User: The target is a lipocalin-like domain-containing protein from Ignavibacteria.

Target sequence: MNCFNSYFFLFLIFIAGNITAQSESSFNANFDLSRVEGVWIIDLRPTPDSEPYLKEFVIENIEGNSFSGIFYDTDFENGSFNLSWDKLYFAFTTKDASNTYFHSGYVEEEIMYGISFSPERSFTAPWRGKKND

Starting nanobody, numbered sequentially: QVQLQESGGGLVQAGGSLRLSCAASGSIGDVRYSGWYRQAPGKQRELLASILNSGGISYADSVKDRFTISRDNAKNTVYLQINSLKPEDTAVYYCNSRQREKRGTITSYWGQGTQVTVSS

Predicted complex (target, then binder):
Amino acid sequence: MNCFNSYFFLFLIFIAGNITAQSESSFNANFDLSRVEGVWIIDLRPTPDSEPYLKEFVIENIEGNSFSGIFYDTDFENGSFNLSWDKLYFAFTTKDASNTYFHSGYVEEEIMYGISFSPERSFTAPWRGKKND
Amino acid sequence: QVQLQESGGGLVQAGGSLRLSCAASGSIGDVRYSGWYRQAPGKQRELLASILNSGGISYADSVKDRFTISRDNAKNTVYLQINSLKPEDTAVYYCNSRQREKRGTITSYWGQGTQVTVSS
């Protein structure tokens, strides 16, 4: 085996060590789901120039990576977190009488970023939220 | 049908306290959320405090050291203790109850409001 392979292998080990330390200190190992549970105030304004349209997004009954709650005026029981990444990601669905809505997003630095989608309505809307402590 | 009635508002001097009550009557079902809101003239209605059926409580930052939400399920009543009142707390206070009627459907009930006026 030549020296080039040995040098390249040692370099990869050093880089991996640094990445691992950063990942563990900054990301998924430290998510505290008890701080996510509760009431988030979300802004569902229809356009960026509209006045704020504040509603409640309730996250409750967290069991493992699953949760239930209330989004706007609709309850749901199919919430799912993914804690494997650098942010706390979530997804869930709600239904009204005629439509299904798909919601997904993430929490970063105590701000929630979401997007809601309904194929039946050709509707896609981003929204943001903050936790009500 | 559910009816909510707020009471306990009134005129109070700055630094004073009031206890607001929200009594529910009628066909009370599976209560998922109870909240207290207020609306001052020319402003949007704002959430002050909430309590979930699980017992989880939250407060708006502006009031969390002064206001306390509680409930008495036997009386179907939700309370808001409002302490250290300031003139900027002057508003109509509303209670809200969100009740599951059937899977996936929540009906939101509102009271008529109670006026709180804080004098300097």

Expert: All structures and binding effects here are computed predictions, not experimental measurements.

User: What does L52F do in the nanobody's CDR2, where Leu52 rests against target Val58?

Expert: Predicted binding is weaker, so the starting design remains the baseline. The variant has no reliable docked position, which leaves its contacts unknown. A rigid aromatic ring may fit this spot less well than leucine.

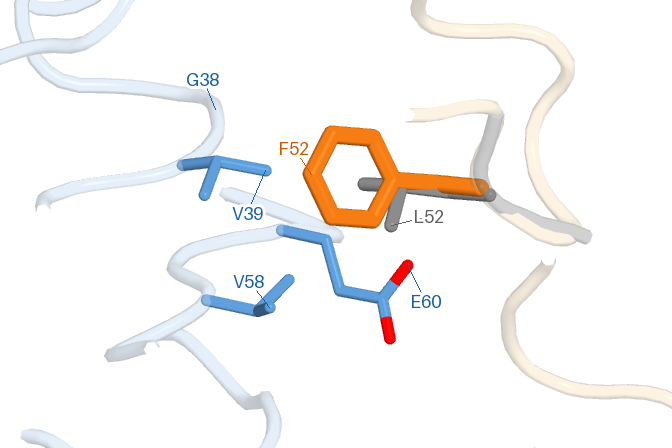
L52F is overlaid on the earlier pose near target Val39 and Val58, with the old side chain gray, the new one orange and target residues blue. Dashes in these pictures mark polar contacts in a single prediction; the description keeps to bonds found in a majority of the models.

User: And G56K with G104S? Gly56 in CDR2 has no stable contact, while the backbone of Gly104 in CDR3 hydrogen-bonds to target Asp75.

Expert: The pair outperforms in silico and becomes the baseline. Lys56 lies against target Glu37 and Gly38, though near the like-charged Lys131, and Ser104 only grazes Asp75. The lysine's reach may help, but the two swaps cannot be separated here.

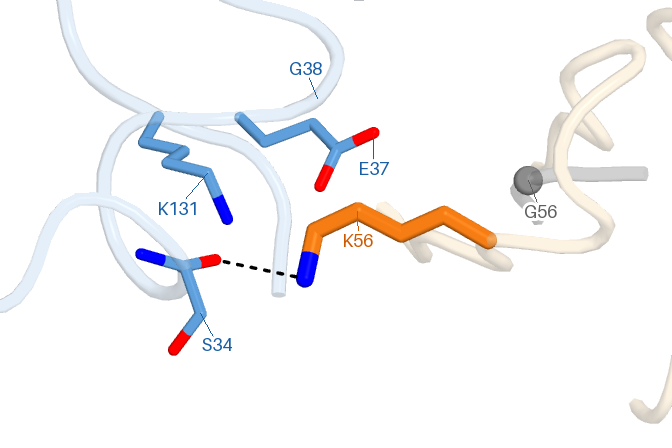
G56K is shown with target Glu37, Gly38 and Lys131.

User: What about Y33I, S34L and I57L together? In CDR1, Tyr33 skims target Val39, Glu56, Val58 and Ile70, and Ser34 has no lasting contact. Ile57 in CDR2 brushes target Asp133.

Expert: These swaps are predicted to boost binding, and all are kept. Ile33 packs against target Ile70, while Leu34 and Leu57 add no firm contact. Binder Lys56 gains a hydrogen bond to the Glu37 backbone but leaves Gly38, and binder Ser58 loses its packing on Asn132. Isoleucine plausibly suits this hydrophobic patch, though the gain belongs to the set.

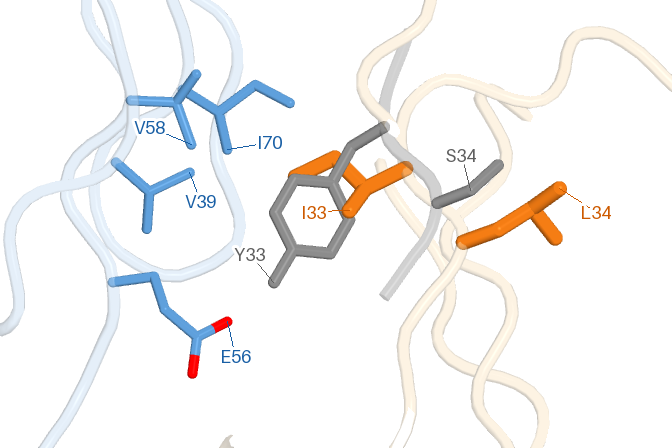
Y33I and S34L appear with target Val39, Glu56, Val58 and Ile70.

User: Arg100 in CDR3 forms a salt bridge with target Asp75. How does R100K fare?

Expert: Predicted binding is stronger, and Lys100 joins the baseline. It keeps the salt bridge and also packs against Asp75, suggesting that its slimmer tip delivers the same charge with a closer fit.

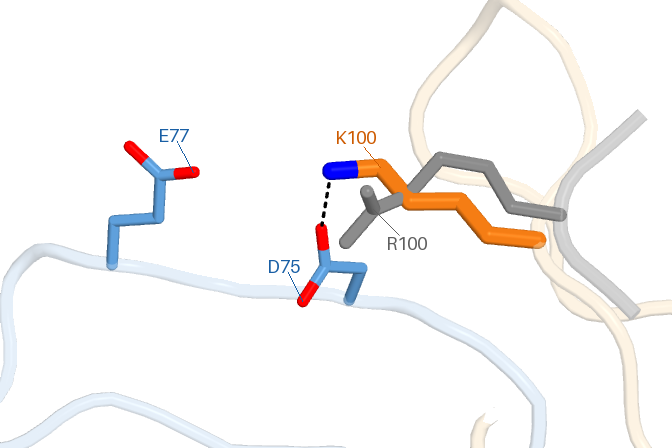
R100K is shown beside target Asp75 and Glu77.

User: Next is R32P in CDR1. Arg32 makes salt bridges with target Glu60 and Asp75 and leans on Ile70.

Expert: This is predicted to be highly damaging and is dropped. Pro32 still touches Ile70, but the salt bridges vanish. Binder Ile33 also loses Val58 and Ile70, and binder Arg98 loses its hydrogen bond to the Tyr72 backbone. Both the missing charge and proline's constraint on the loop could contribute.

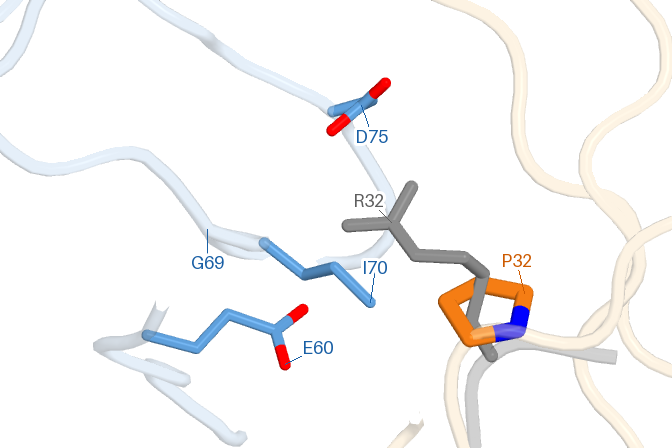
R32P is shown among target Glu60, Ile70 and Asp75.

User: What happens with K102G? Lys102 in CDR3 has no consistent partner on the target.

Expert: The swap is predicted to be advantageous and is carried forward. Gly102 has no partner either, so contacts do not explain the gain. Glycine might let the loop turn more easily.

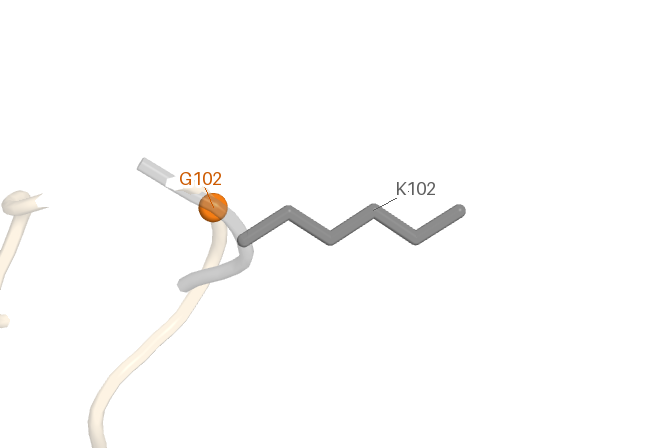
K102G is shown with no target residue close enough to draw.

User: And L52R with I106H? Leu52 now packs against target Val39 and Val58. Ile106 in CDR3 nestles against target Ile70, Asp73, Thr74 and Asp75, with a backbone-to-backbone hydrogen bond to Asp73.

Expert: Predicted binding is far weaker, and the baseline stands. No dependable pose emerges. Both swaps put polar groups where aliphatic side chains meet hydrophobic target residues, so either or both could be responsible.

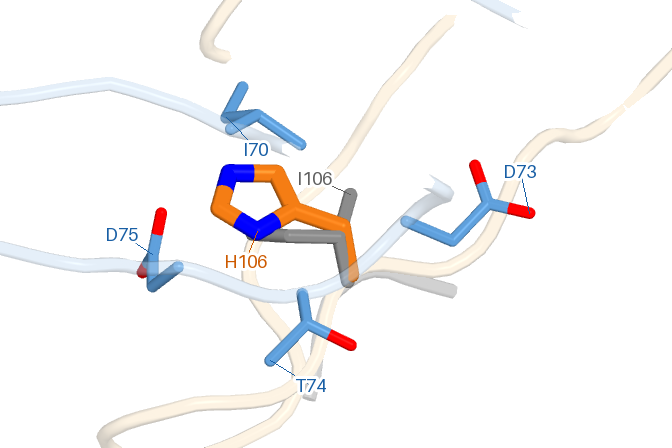
I106H is shown with target Ile70, Asp73, Thr74 and Asp75.

User: How about L57I, K100F and I106V? Leu57 grazes target Asp133, Lys100 pairs with Asp75, and Ile106 contacts Ile70 and Asp73 through Asp75.

Expert: The combination underperforms badly in silico and is set aside. Ile57 still grazes Asp133, Phe100 hardly reaches Asp75, and Val106 retains only Ile70 and Asp75. Elsewhere, binder Ser54, Lys56 and Ser58 gain contacts with Glu37, Gly38 and Asn132, respectively, but Ser58 leaves Val39 and binder Lys64 loses its salt bridge to Asp133. Lost charge pairing and reduced packing are plausible causes, though no swap is isolated.

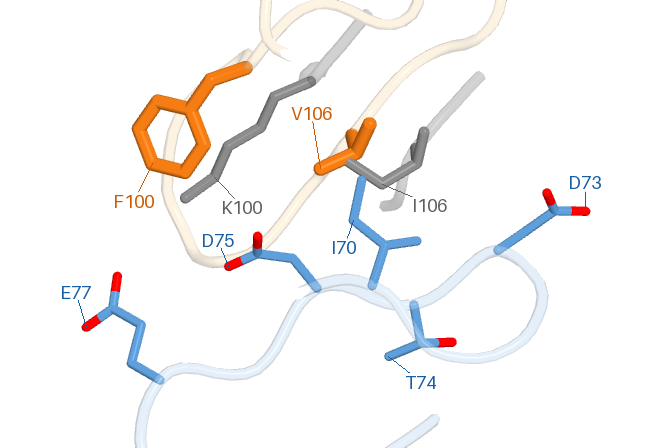
I106V and K100F appear with target Ile70, Asp73, Asp75 and Glu77.

User: What does K100S do alone, given Lys100's packing and salt bridge with target Asp75?

Expert: It is predicted to diminish binding, so lysine stays. Ser100 makes no steady contact, probably because it has neither the length nor the charge to engage the aspartate.

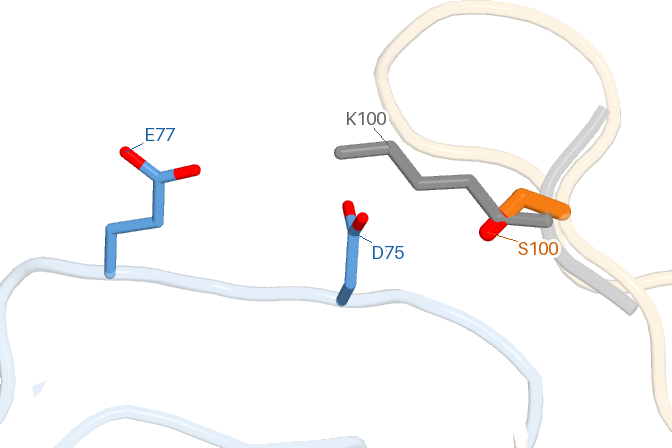
K100S is shown near target Asp75 and Glu77.

User: Consider K56Q with S58F in CDR2. Lys56 hydrogen-bonds to the backbones of target Ser34 and Glu37, near Lys131, and Ser58 sits against target Val39.

Expert: Together they are predicted to be severely damaging, and neither is kept. The variant cannot be placed on the target with confidence. Glutamine may lose the lysine's bonds, or phenylalanine may crowd Val39, but neither idea is tested separately.

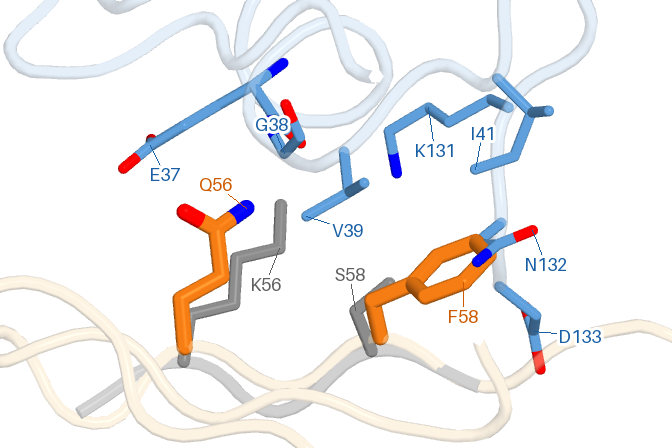
K56Q and S58F are overlaid on the earlier pose near target Glu37, Val39 and Lys131.

User: And K56N by itself, replacing the same lysine that bonds to target Ser34 and Glu37?

Expert: This variant underperforms in silico, leaving the baseline unchanged. Asn56 has no stable contact. It is probably too short to reach those backbone groups, and their hydrogen bonds seem to outweigh any repulsion from target Lys131.

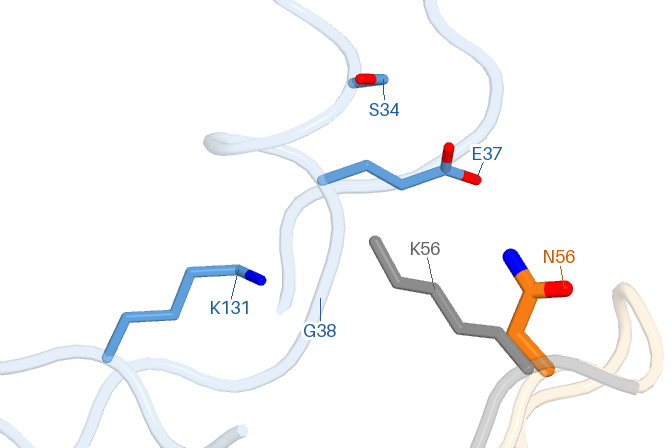
K56N is shown with target Ser34, Glu37 and Lys131.

User: I33Y restores the starting residue where Ile33 packs against target Val58 and Ile70. What follows?

Expert: Predicted binding is much weaker, so isoleucine stays. Tyr33 holds Val58 but loses Ile70. Binder Tyr37 gains packing on Glu56 and Lys100 a salt bridge to Glu77. However, binder Leu47 leaves Glu56, Tyr59 loses its backbone bond to Asp133, and Asp61 loses its salt bridge to Lys130. The larger ring may shift how the whole nanobody sits, which supports a role for Ile33 in the earlier triple swap.

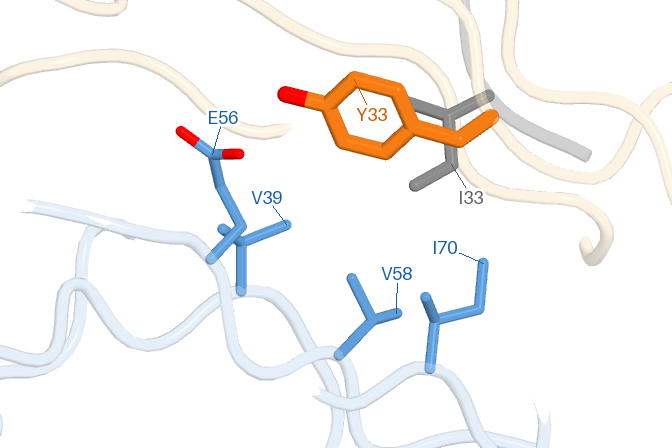
I33Y is shown beside target Val58 and Ile70.

User: What about K100Y, at the lysine paired with target Asp75?

Expert: It is predicted to diminish binding sharply and is not adopted. Tyr100 only brushes Asp75. Binder Arg98 and Ile106 lose their hydrogen bonds to the Tyr72 and Asp73 backbones, and binder Lys64 stops packing on Asp133. Like serine, tyrosine lacks the charge, and its bulk may also unsettle CDR3.

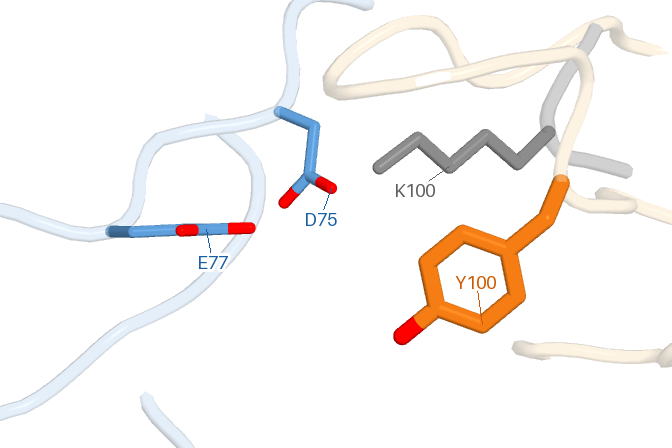
K100Y is shown near target Asp75 and Glu77.

User: Ser108 in CDR3 makes no regular contact with the target. How does S108D do?

Expert: The variant outperforms in silico and becomes the baseline. Asp108 also stays clear of the target, so the contacts offer no explanation.

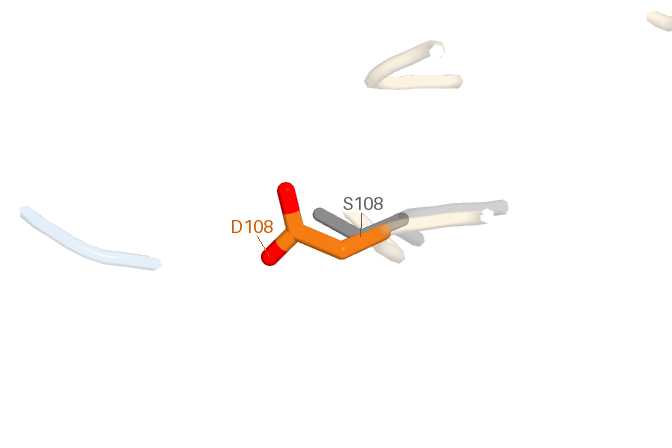
S108D is shown with no target residue within drawing range.

User: And R103E, where Arg103 in CDR3 only skims target Asp75?

Expert: The swap is predicted to be tolerated, with about the same result, and the baseline keeps arginine. Glu103 likewise skims Asp75, while binder Lys56 loses some packing on Glu37. Position 103 seems too peripheral for its charge to matter much.

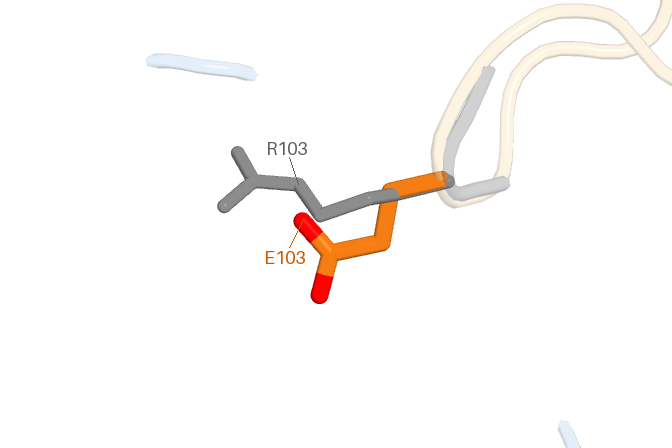
R103E is shown with no target residue near enough to include.

User: Which design comes out best overall?

Expert: The one carrying Y33I, S34L, G56K, I57L, R100K, K102G, G104S and S108D. It far outperforms the start in silico, and its interface is modelled with confidence.

Final sequence: QVQLQESGGGLVQAGGSLRLSCAASGSIGDVRILGWYRQAPGKQRELLASILNSGKLSYADSVKDRFTISRDNAKNTVYLQINSLKPEDTAVYYCNSRQKEGRSTITDYWGQGTQVTVSS

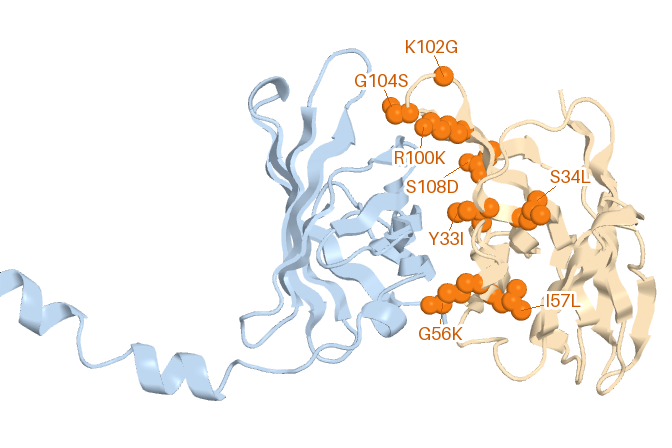
The final complex shows the target in pale blue and the binder in pale orange, with side chains that differ from the start as orange spheres.

User: What does this target want from a binder?

Expert: The predictions favor positive charges that reach its acidic residues, with aliphatic packing alongside. Binder Arg32 pairs with target Glu60 and Asp75, and Lys100 with Asp75. Lysine also suits binder position 56, where it reaches the target backbone at Ser34 and Glu37.

On the hydrophobic patch, they favor binder Ile33 against Val58 and Ile70, and Leu52 against Val58. Ile106 packs on Ile70 and bonds to the Asp73 backbone, though it is only ever changed in combination.

Several binder residues support the modelled interface without being tested by swaps. Arg98, Tyr37 and Leu47 engage target Glu56, Gln44 bonds to the Pro52 backbone, Tyr59 and Lys64 hold Asp133, and Asp61 pairs with Lys130. Binder Gly102 and Asp108 are favored without direct contacts.

The predictions argue against aromatic rings at binder positions 33, 52 and 100, proline at 32, and short neutral side chains at 56 or 100. Arg52 with His106, and Gln56 with Phe58, are disfavored as pairs.